Reading an Antibody Interface on a Helical, Mixed-Charge Surface

How does one binder satisfy a surface that offers both charges and grease? The target is the DUF7662 domain-containing protein from Phenylobacterium sp., and the site is mostly helical. Basic R13, K14 and R28 lie among acidic D24, D25 and E27, while P6, A9, L21, I29 and L33 offer apolar surface, and Y10 and H31 can both stack and hydrogen-bond. A side chain that suits one of these neighbors may offend the next.

Target sequence: MGKYDPLRAYLRRKRGEPVELSFDDLERILHALLPKGAQHHDWWSNDVADDAKTVQHHAWLDAGYEATLLPGERVSFRRRSPPA

The binder is an antibody Fv, a heavy-chain and a light-chain variable domain, each numbered sequentially along its own chain.

Starting design: VH: QVQLVQSGAEVKKPGSSVKVSCKASGGNFKFEYFSWVRQAPGQGLEWMGWILMVLGTTNYAQKFQGRVIITADESSNTAYMELNSLKSEDTAVYYCAKHFFVKSYGRGGTHTDFIDIWGQGTMVTVSS VL: DIVLTQTPLSLPVSLGDQASISCRSSQSLQDSDGNNALHWYLQKPGQSPKLLIYKASDRASGVPDRFSGSGSGTDFTLKISRVEAEDLGVYFCSQSFDVNNITFGAGTKLELK

Predicted structure:
């Protein structure tokens, strides 16, 4: 089981509804700490190639969500819009 | 103040099943982990498994894999432990307990997760 | 499984004595930040276990300072500087270094001589 699989499972249960989680909430879902890199907007980028190496992007993208890092160590997850 | 209140004592026959409940109150339990731990009369403590309330994901001790089912109802803040195919050696007090999650400070950044608050226990007696 | 070995299994004392209980782990419980995932619980007669010490040396809320924990890696000690009647019961160490397979020591019964 990958480190970020619990986040994907949680987001799938939300079925497209908006979700906002603190880093503390995320770490409890993961049963693990977020890496220091998670404090940077690039770590939460939604514009990664389909074969990107990192597993965290798949956690929310495969659940149909886009992530946005917010001030105060919070993250907004919103339904991924279809391309215009 | 967080409290865990368990269902009452049960007397069961060998080969049957038991389901014990554990209701949490006095806090927000959505992202909390709960363990079940048992203690046979005059014996030590034996961890059975944990559950994450919001997801219902579980991890079981190897000894109980295949016989224990831990579930949760997030809407009622209640965890359940079901033990199947009961034997006389399953006679024990069954505890639920809530985990506490502490972060460390340091170069690598780590966390420690441990059992903090315990329920009052539920005696399950298995006899012919 | 990480095995925890407690000694002694029975510790007879007089009130006011010092008491010392050992817990030895089959493998190191120390993480990369130097924290030890070793915890101590007291179970008084007829009661549920209650957390005393976490991370080897940190007292839980409301625990008197006569209780102290020490040690690292594989060897851990719980000390009670002056035993009181309310301290009698069974002491368990527990490890959560492997959070997916929590284990307990067999217990040490603190009892009056």
């Amino acid at each position: 089981m990958g480190k970020y699989d619990p986040l994907r499972a949680y987001l799938r249960r939300k079925r497209g509804e908006p979700v906002e989680l603190s880093f503390d909430d995320l770490e409890r879902i993961l049963h693990a700490l977020l890496p220091k890199g998670a404090q940077h907007h690039d770590w939460w980028s939604n514009d990664v190639a389909d074969d990107a190496k990192t597993v965290q992007h798949h956690a929310w993208l495969d659940a149909g969500y886009e992530a946005t890092l917010l001030p105060g160590e919070r993250v907004s997850f919103r339904r991924r819009s279809p391309p215009a | 103040q967080v409290q865990l209140v368990q269902s009452g004592a049960e007397v069961k026959k060998p080969g049957s099943s038991v389901k014990v409940s554990c209701k949490a109150s006095g806090g927000n339990f959505k992202f909390e982990y709960f363990s079940w731990v048992r203690q046979a009369p005059g014996q030590g403590l034996e961890w059975m498994g944990w559950i994450l309330m919001v997801l219902g994901t579980t991890n079981y001790a190897q000894k109980f894999q295949g016989r224990v089912i831990i579930t949760a109802d997030e809407s009622s803040n209640t965890a359940y432990m079901e033990l199947n195919s009961l034997k006389s050696e399953d006679t024990a007090v069954y505890y639920c307990a809530k985990h506490f999650f502490v972060k460390s400070y340091g170069r690598g950044g780590t966390h420690t997760d441990f059992i903090d608050i315990w329920g009052q226990g539920t005696m399950v007696t298995v006899s012919s | 499984d990480i095995v925890l070995t407690q000694t002694p299994l029975s510790l007879p004392v007089s009130l006011g004595d010092q008491a010392s209980i050992s817990c030895r782990s089959s493998q190191s419980l120390q993480d990369s930040d130097g924290n030890n995932a070793l915890h101590w619980y007291l179970q008084k007669p007829g009661q549920s276990p209650k957390l005393l010490i976490y991370k080897a040396s940190d007292r839980a809320s409301g625990v008197p300072d006569r209780f102290s924990g020490s040690g690292s890696g594989t060897d851990f000690t719980l000390k009670i500087s002056r035993v009181e009647a309310e301290d009698l019961g069974v002491y368990f160490c527990s490890q959560s270094f492997d959070v997916n397979n929590i284990t307990f020591g067999a217990g040490t019964k603190l009892e009056l001589k």

The structures and the binding changes below are all computed by a model; none is measured in a lab. Each variant is compared with the working design, the best one so far.

Begin with heavy-chain Y33, in CDR-H1. Its side chain hydrogen-bonds to the backbone of target R28, and it rests against target H31. What happens with the swap Y33->H, which keeps a ring but makes it smaller?

Prediction: the variant scores below the working design, so Y33 stays. H33 still leans on H31, but the hydrogen bond to R28 is gone. That loss is a likely reason.

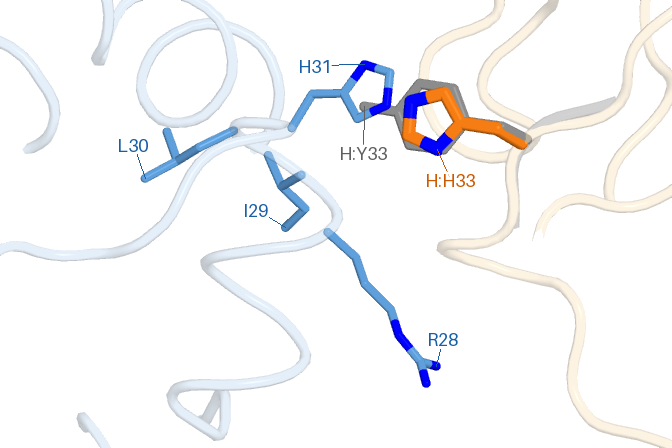
Close-up of heavy-chain Y33->H, with the old side chain gray, the new one orange, and target R28, I29, L30 and H31 blue. The close-ups each come from a single predicted structure, whose polar contacts are dashed; some don't hold up in repeat predictions, and the text doesn't count them.

Also in CDR-H1, heavy-chain K30 hydrogen-bonds with target Y10 and lies against it, but its positive charge sits close to that of target K14. What does reversing the charge do, with K30->E?

Prediction: the swap is predicted to strengthen binding, and E30 joins the working design. It keeps a hydrogen bond with Y10 and forms a salt bridge with K14. Replacing a repulsion with an attraction probably helps.

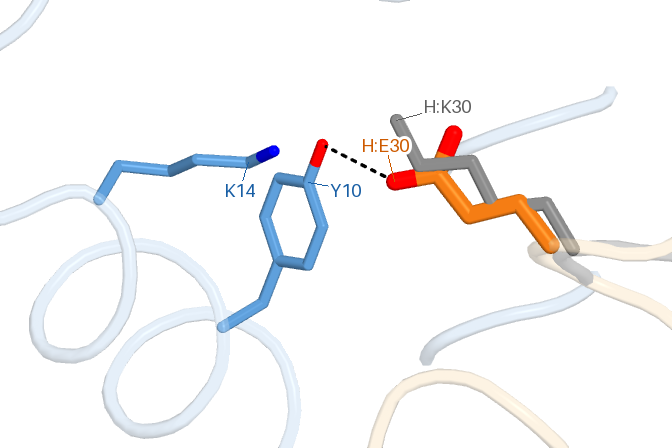
Close-up of heavy-chain K30->E with target Y10 and K14.

Now take two swaps at once in CDR-H3, T110->Y + D113->L. Heavy-chain T110 only grazes target L33, while heavy-chain D113 hydrogen-bonds with target H31. Can more bulk and more grease serve this loop?

Prediction: affinity is lower, and neither swap is kept. Y110 makes only marginal contact with H31, A32 and L33. L113 lies against H31, and heavy-chain F101 now reaches R28. Leucine's side chain cannot hydrogen-bond with H31, which may contribute, but the pair cannot be separated.

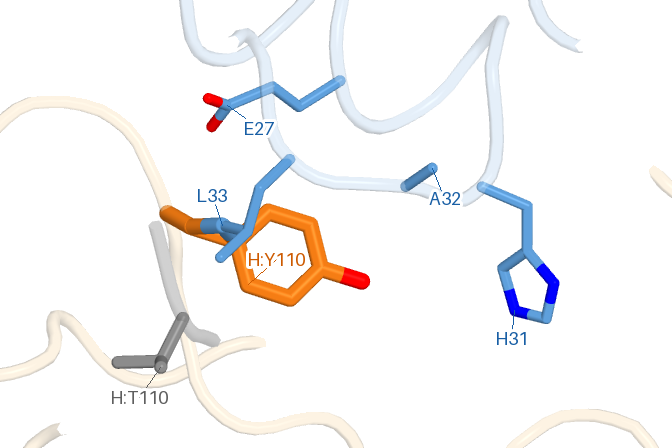
Close-up of heavy-chain T110->Y, with the old binder laid onto the new pose, and target E27, H31, A32 and L33.

In CDR-H2, heavy-chain L52 sits at the edge of target R28 and I29, hardly in contact. What if it becomes a larger side chain that can hydrogen-bond, L52->Y?

Prediction: this variant scores far below the working design, and L52 remains. Yet Y52 gains a hydrogen bond to the backbone of I29 and lies against that residue. The contacts do not explain the result; they are a reminder that an added bond need not mean a better predicted binder.

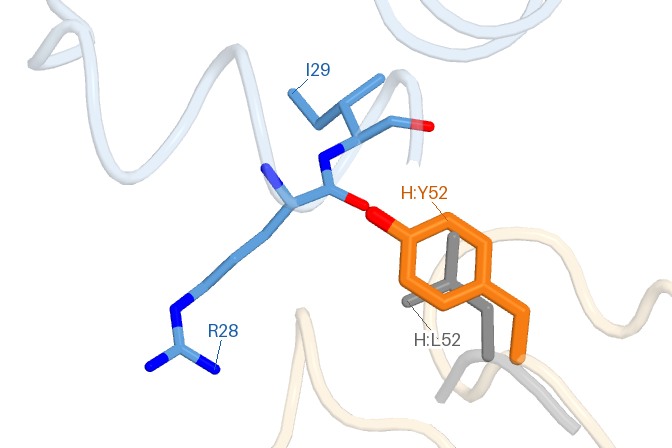
Close-up of heavy-chain L52->Y with target R28 and I29.

Return to heavy-chain Y33, with its hydrogen bond to the R28 backbone and its contact with H31. What if the ring goes altogether, as in Y33->I?

Prediction: binding is predicted to weaken greatly, so Y33 stays. I33 still touches H31, but an aliphatic side chain cannot replace the hydrogen bond to R28. The bond between heavy-chain D113 and H31 disappears too, although F101 gains contact with R28. The lost polar contacts plausibly outweigh that gain.

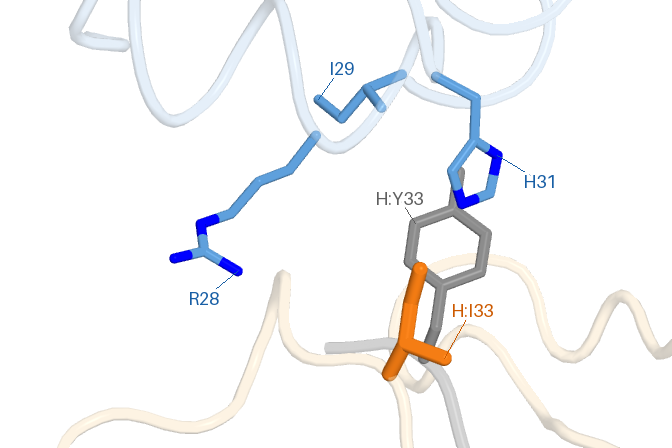
Close-up of heavy-chain Y33->I with target R28, I29 and H31.

Can a residue that does not touch the target matter? Heavy-chain I115, near the end of CDR-H3, has no steady target contact. The swap I115->L merely rearranges the same carbon atoms.

Prediction: the variant scores above the working design, and L115 is carried forward. It still has no steady contact with the target, and the salt bridge between heavy-chain E32 and target R28 is no longer seen. Nothing in the contacts accounts for the gain.

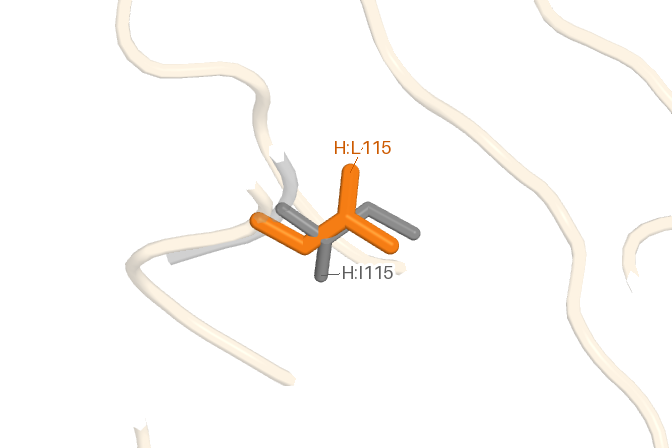
Close-up of heavy-chain I115->L, with no target residue close enough to be drawn.

Heavy-chain H111, in CDR-H3, lies against target H31 and L33. Does a larger aromatic ring with a hydroxyl group do more there, with H111->Y?

Prediction: binding is expected to stay about level, and the working design keeps H111. Y111 touches H31, A32 and L33, and the E32 salt bridge with R28 returns. The extra contact brings no clear predicted benefit, perhaps because the polar hydroxyl gains little beside apolar A32 and L33.

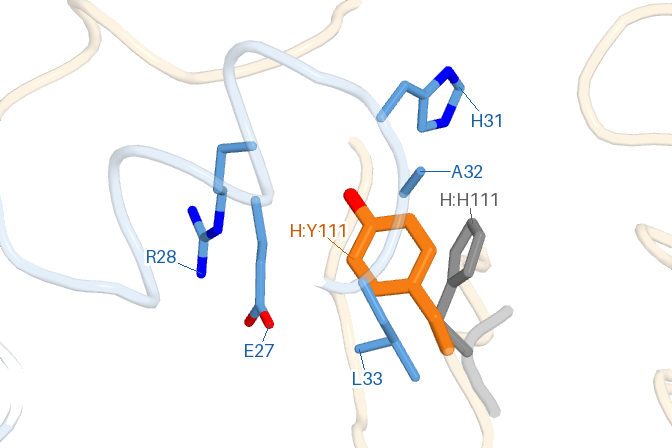
Close-up of heavy-chain H111->Y with target E27, R28, H31, A32 and L33.

Across the interface, light-chain V99 in CDR-L3 rests against target H31. Would an aromatic ring make more of that histidine, with V99->F?

Prediction: there is little change, and V99 stays. F99 meets the same H31, and the E32 to R28 salt bridge reappears. The added size seems to find no new partner.

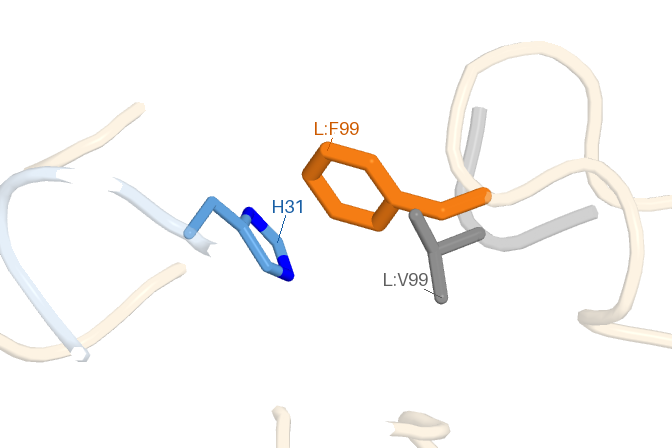
Close-up of light-chain V99->F with target H31.

What does heavy-chain E32 contribute when it only skims target R28? One variant combines E32->P in CDR-H1 with T110->V in CDR-H3, where T110 is at the margin of target L33.

Prediction: affinity is far lower, and both swaps are dropped. P32 has no steady target contact, and V110 is as marginal as T110 was. Nearby, E30 loses its hydrogen bond with Y10 and its salt bridge with K14, and ends up close to the like charge of D25. That lost charge pairing is a likely cause, though the two swaps cannot be judged apart.

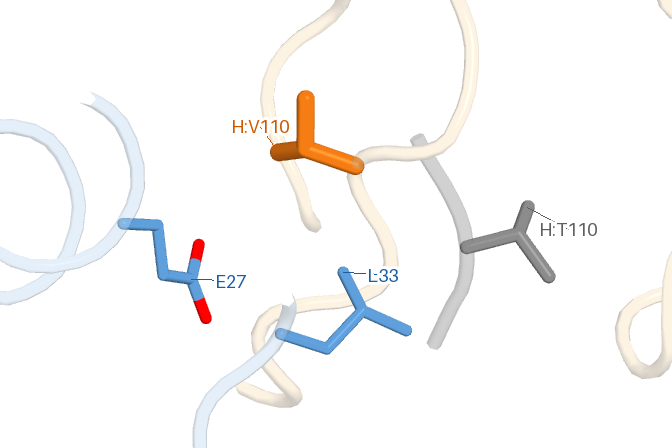
Close-up of heavy-chain T110->V, with the old binder laid onto the new pose, and target E27 and L33.

Consider another pair, Y33->L + L55->K. Heavy-chain Y33 holds the R28 backbone and touches H31; heavy-chain L55, in CDR-H2, covers target P6, A9 and Y10. Can the interface absorb both changes?

Prediction: the variant scores far below the working design, which keeps Y33 and L55. The model places neither new side chain reliably, so their contacts cannot be read. Lysine's charge is a poor match for apolar P6 and A9, which may be part of the problem, but the shares of the two swaps remain unknown.

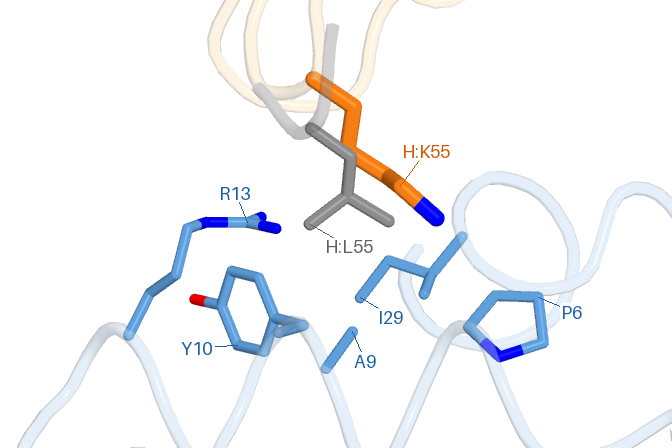
Close-up of heavy-chain L55->K with target P6, A9, Y10, R13 and I29.

Now change heavy-chain L55 alone, from its place over P6, A9 and Y10. Is an aromatic side chain welcome, with L55->Y?

Prediction: binding is predicted to weaken by a large margin, and L55 stays. Y55 still covers P6 and A9 but not Y10, and E30 loses its hydrogen bond with Y10. The E32 to R28 salt bridge forms, without rescuing the variant. Tyrosine is probably too large or too polar for this spot.

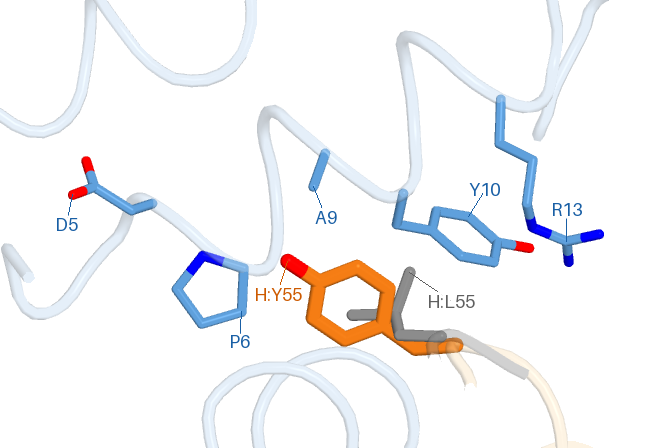
Close-up of heavy-chain L55->Y with target D5, P6, A9, Y10 and R13.

Heavy-chain G108, in CDR-H3, comes only marginally near target K36. Does a greasy side chain find anything to hold there, with G108->L?

Prediction: the variant scores about level with the working design, and G108 is retained. L108 makes no steady target contact, while E32 again pairs with R28. A side chain that meets nothing would be expected to change little.

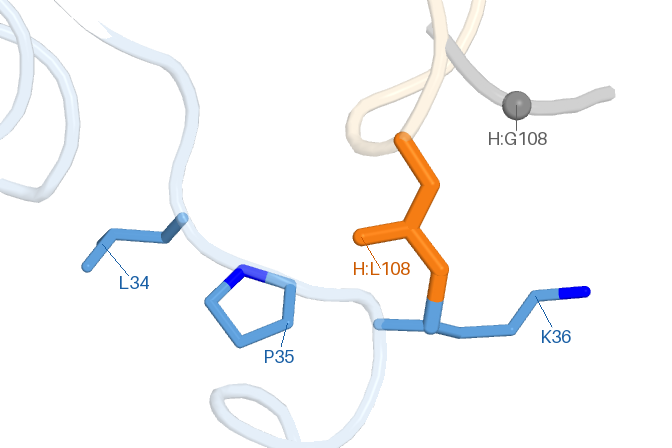
Close-up of heavy-chain G108->L with target L34, P35 and K36.

Heavy-chain H111 still lies against H31 and L33. What if its ring is aromatic but carries no polar group, H111->F?

Prediction: affinity is higher, and F111 enters the working design. It touches E27, H31, A32 and L33. Heavy-chain L52 now meets I29, and heavy-chain E74 forms a salt bridge with R13. In exchange, H31 loses contact with F101 and light-chain V99, and its hydrogen bond with D113. An apolar ring likely suits A32 and L33, which fits the flat result for tyrosine here.

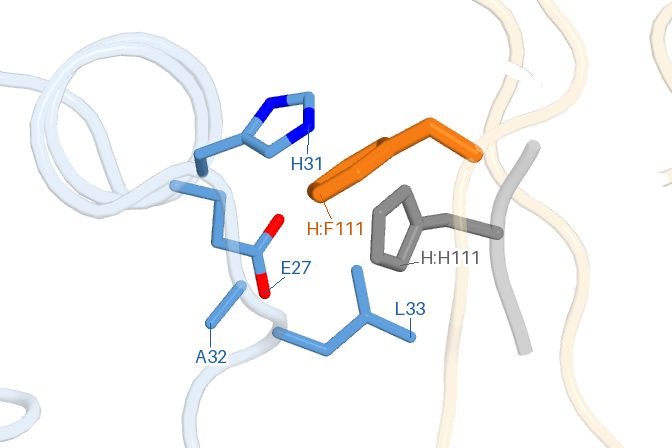
Close-up of heavy-chain H111->F with target E27, H31, A32 and L33.

Heavy-chain S104, in CDR-H3, just brushes target L33. Is a bulkier, less polar residue an improvement, with S104->P?

Prediction: the swap is predicted to weaken binding, and S104 stays. P104 does lie against L33, but heavy-chain K103 loses its own contact there, and L52 leaves I29. E32 pairs with R28, F101 meets H31, and heavy-chain R107 reaches K36. With gains and losses so mixed, the contacts do not settle the cause.

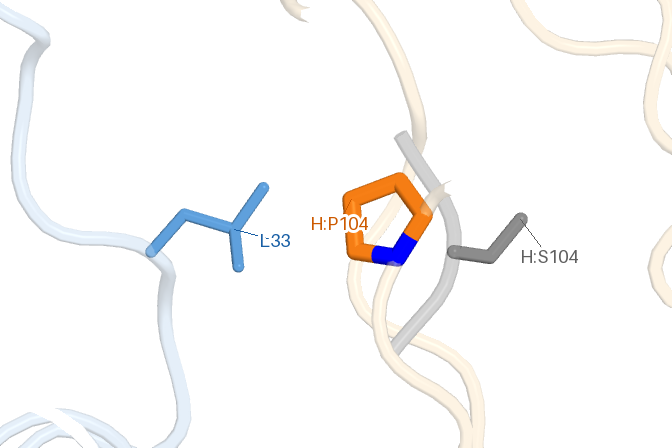
Close-up of heavy-chain S104->P with target L33.

Heavy-chain Y33 now bonds to the R28 backbone, touches R28 and H31, and hydrogen-bonds with H31 as well. Can a small hydroxyl-bearing residue stand in, in the pair Y33->T + G109->D? Heavy-chain G109, in CDR-H3, is at the fringe of target L33.

Prediction: the variant scores far below the working design, and neither swap is kept. T33 retains only its contact with H31, and D109 stays at the fringe of L33. The E32 salt bridge and the V99 contact with H31 both return, yet do not compensate. Threonine is probably too small to replace tyrosine, though the aspartate may also contribute.

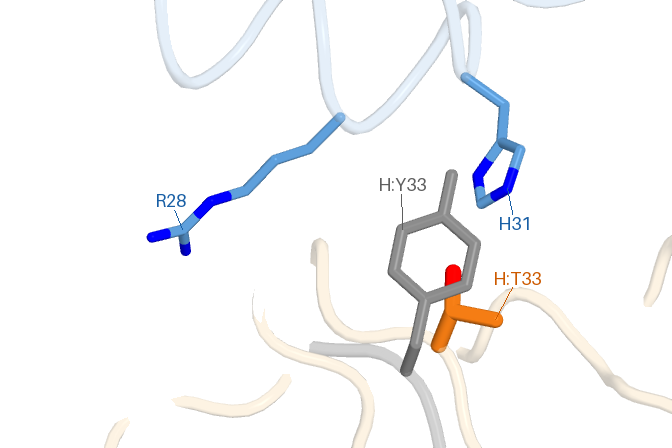
Close-up of heavy-chain Y33->T with target R28 and H31.

Two CDR-H3 residues, heavy-chain R107 and F114, have no steady target contact. What follows from R107->K + F114->L, which keeps one charge and trims one ring?

Prediction: binding is expected to be stronger, and both swaps are carried forward. K107 only skims K36, and L114 touches nothing steadily. Elsewhere, heavy-chain Y105 gains a hydrogen bond with E27, E32 pairs with R28, and F101 meets H31, while the L52 contact with I29 and the E74 salt bridge are lost. The new polar contacts may help, but neither swap can be credited alone.

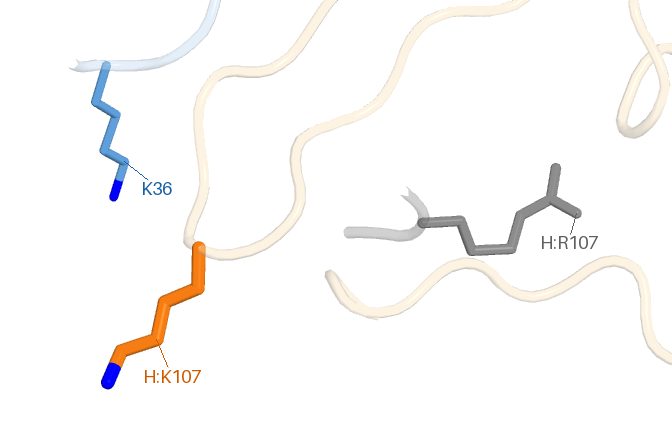
Close-up of heavy-chain R107->K, with the old binder laid onto the new pose, and target K36.

This last variant is the best overall, scoring far above the starting design. It carries heavy-chain K30->E, I115->L, H111->F, R107->K and F114->L.

Final design: VH: QVQLVQSGAEVKKPGSSVKVSCKASGGNFEFEYFSWVRQAPGQGLEWMGWILMVLGTTNYAQKFQGRVIITADESSNTAYMELNSLKSEDTAVYYCAKHFFVKSYGKGGTFTDLLDIWGQGTMVTVSS VL: DIVLTQTPLSLPVSLGDQASISCRSSQSLQDSDGNNALHWYLQKPGQSPKLLIYKASDRASGVPDRFSGSGSGTDFTLKISRVEAEDLGVYFCSQSFDVNNITFGAGTKLELK

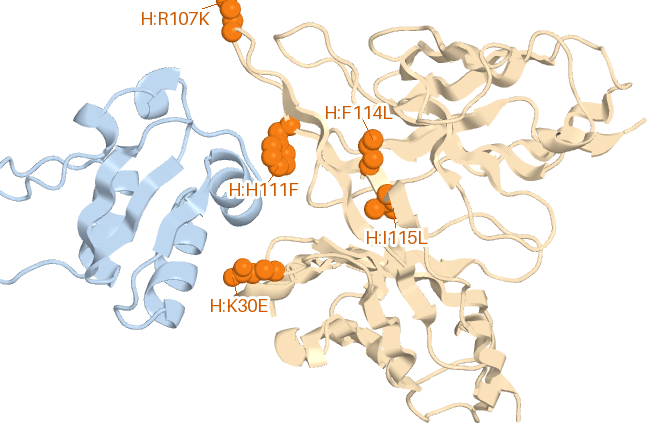
The whole final complex, with the target pale blue, the binder pale orange, and the side chains that differ from the start as orange spheres.

What, then, does this target want from a binder? The predictions favor an acid at heavy-chain 30, facing K14 and Y10, and a compact apolar residue at 55 over P6, A9 and Y10; tyrosine fares badly there, and lysine does so in a pair. They favor tyrosine at 33, since every replacement tried scores lower, two of them alongside other swaps. At 111 they favor phenylalanine over histidine or tyrosine, against A32 and L33.

Other modelled contacts look useful but are less tested: heavy-chain F31 among Y10, L21, D25, R28 and I29; K103 paired with D24 and E27; Y105 bonded to E27; and D113 bonded to H31. The E32 salt bridge with R28 comes and goes without tracking the predictions, so it is weak evidence by itself. Avoid placing like charges together near K14 or D25, and be wary of bulk at 52 or proline at 104. Finally, residues such as 115 can shift the prediction without touching the target, so contacts alone never tell the whole story.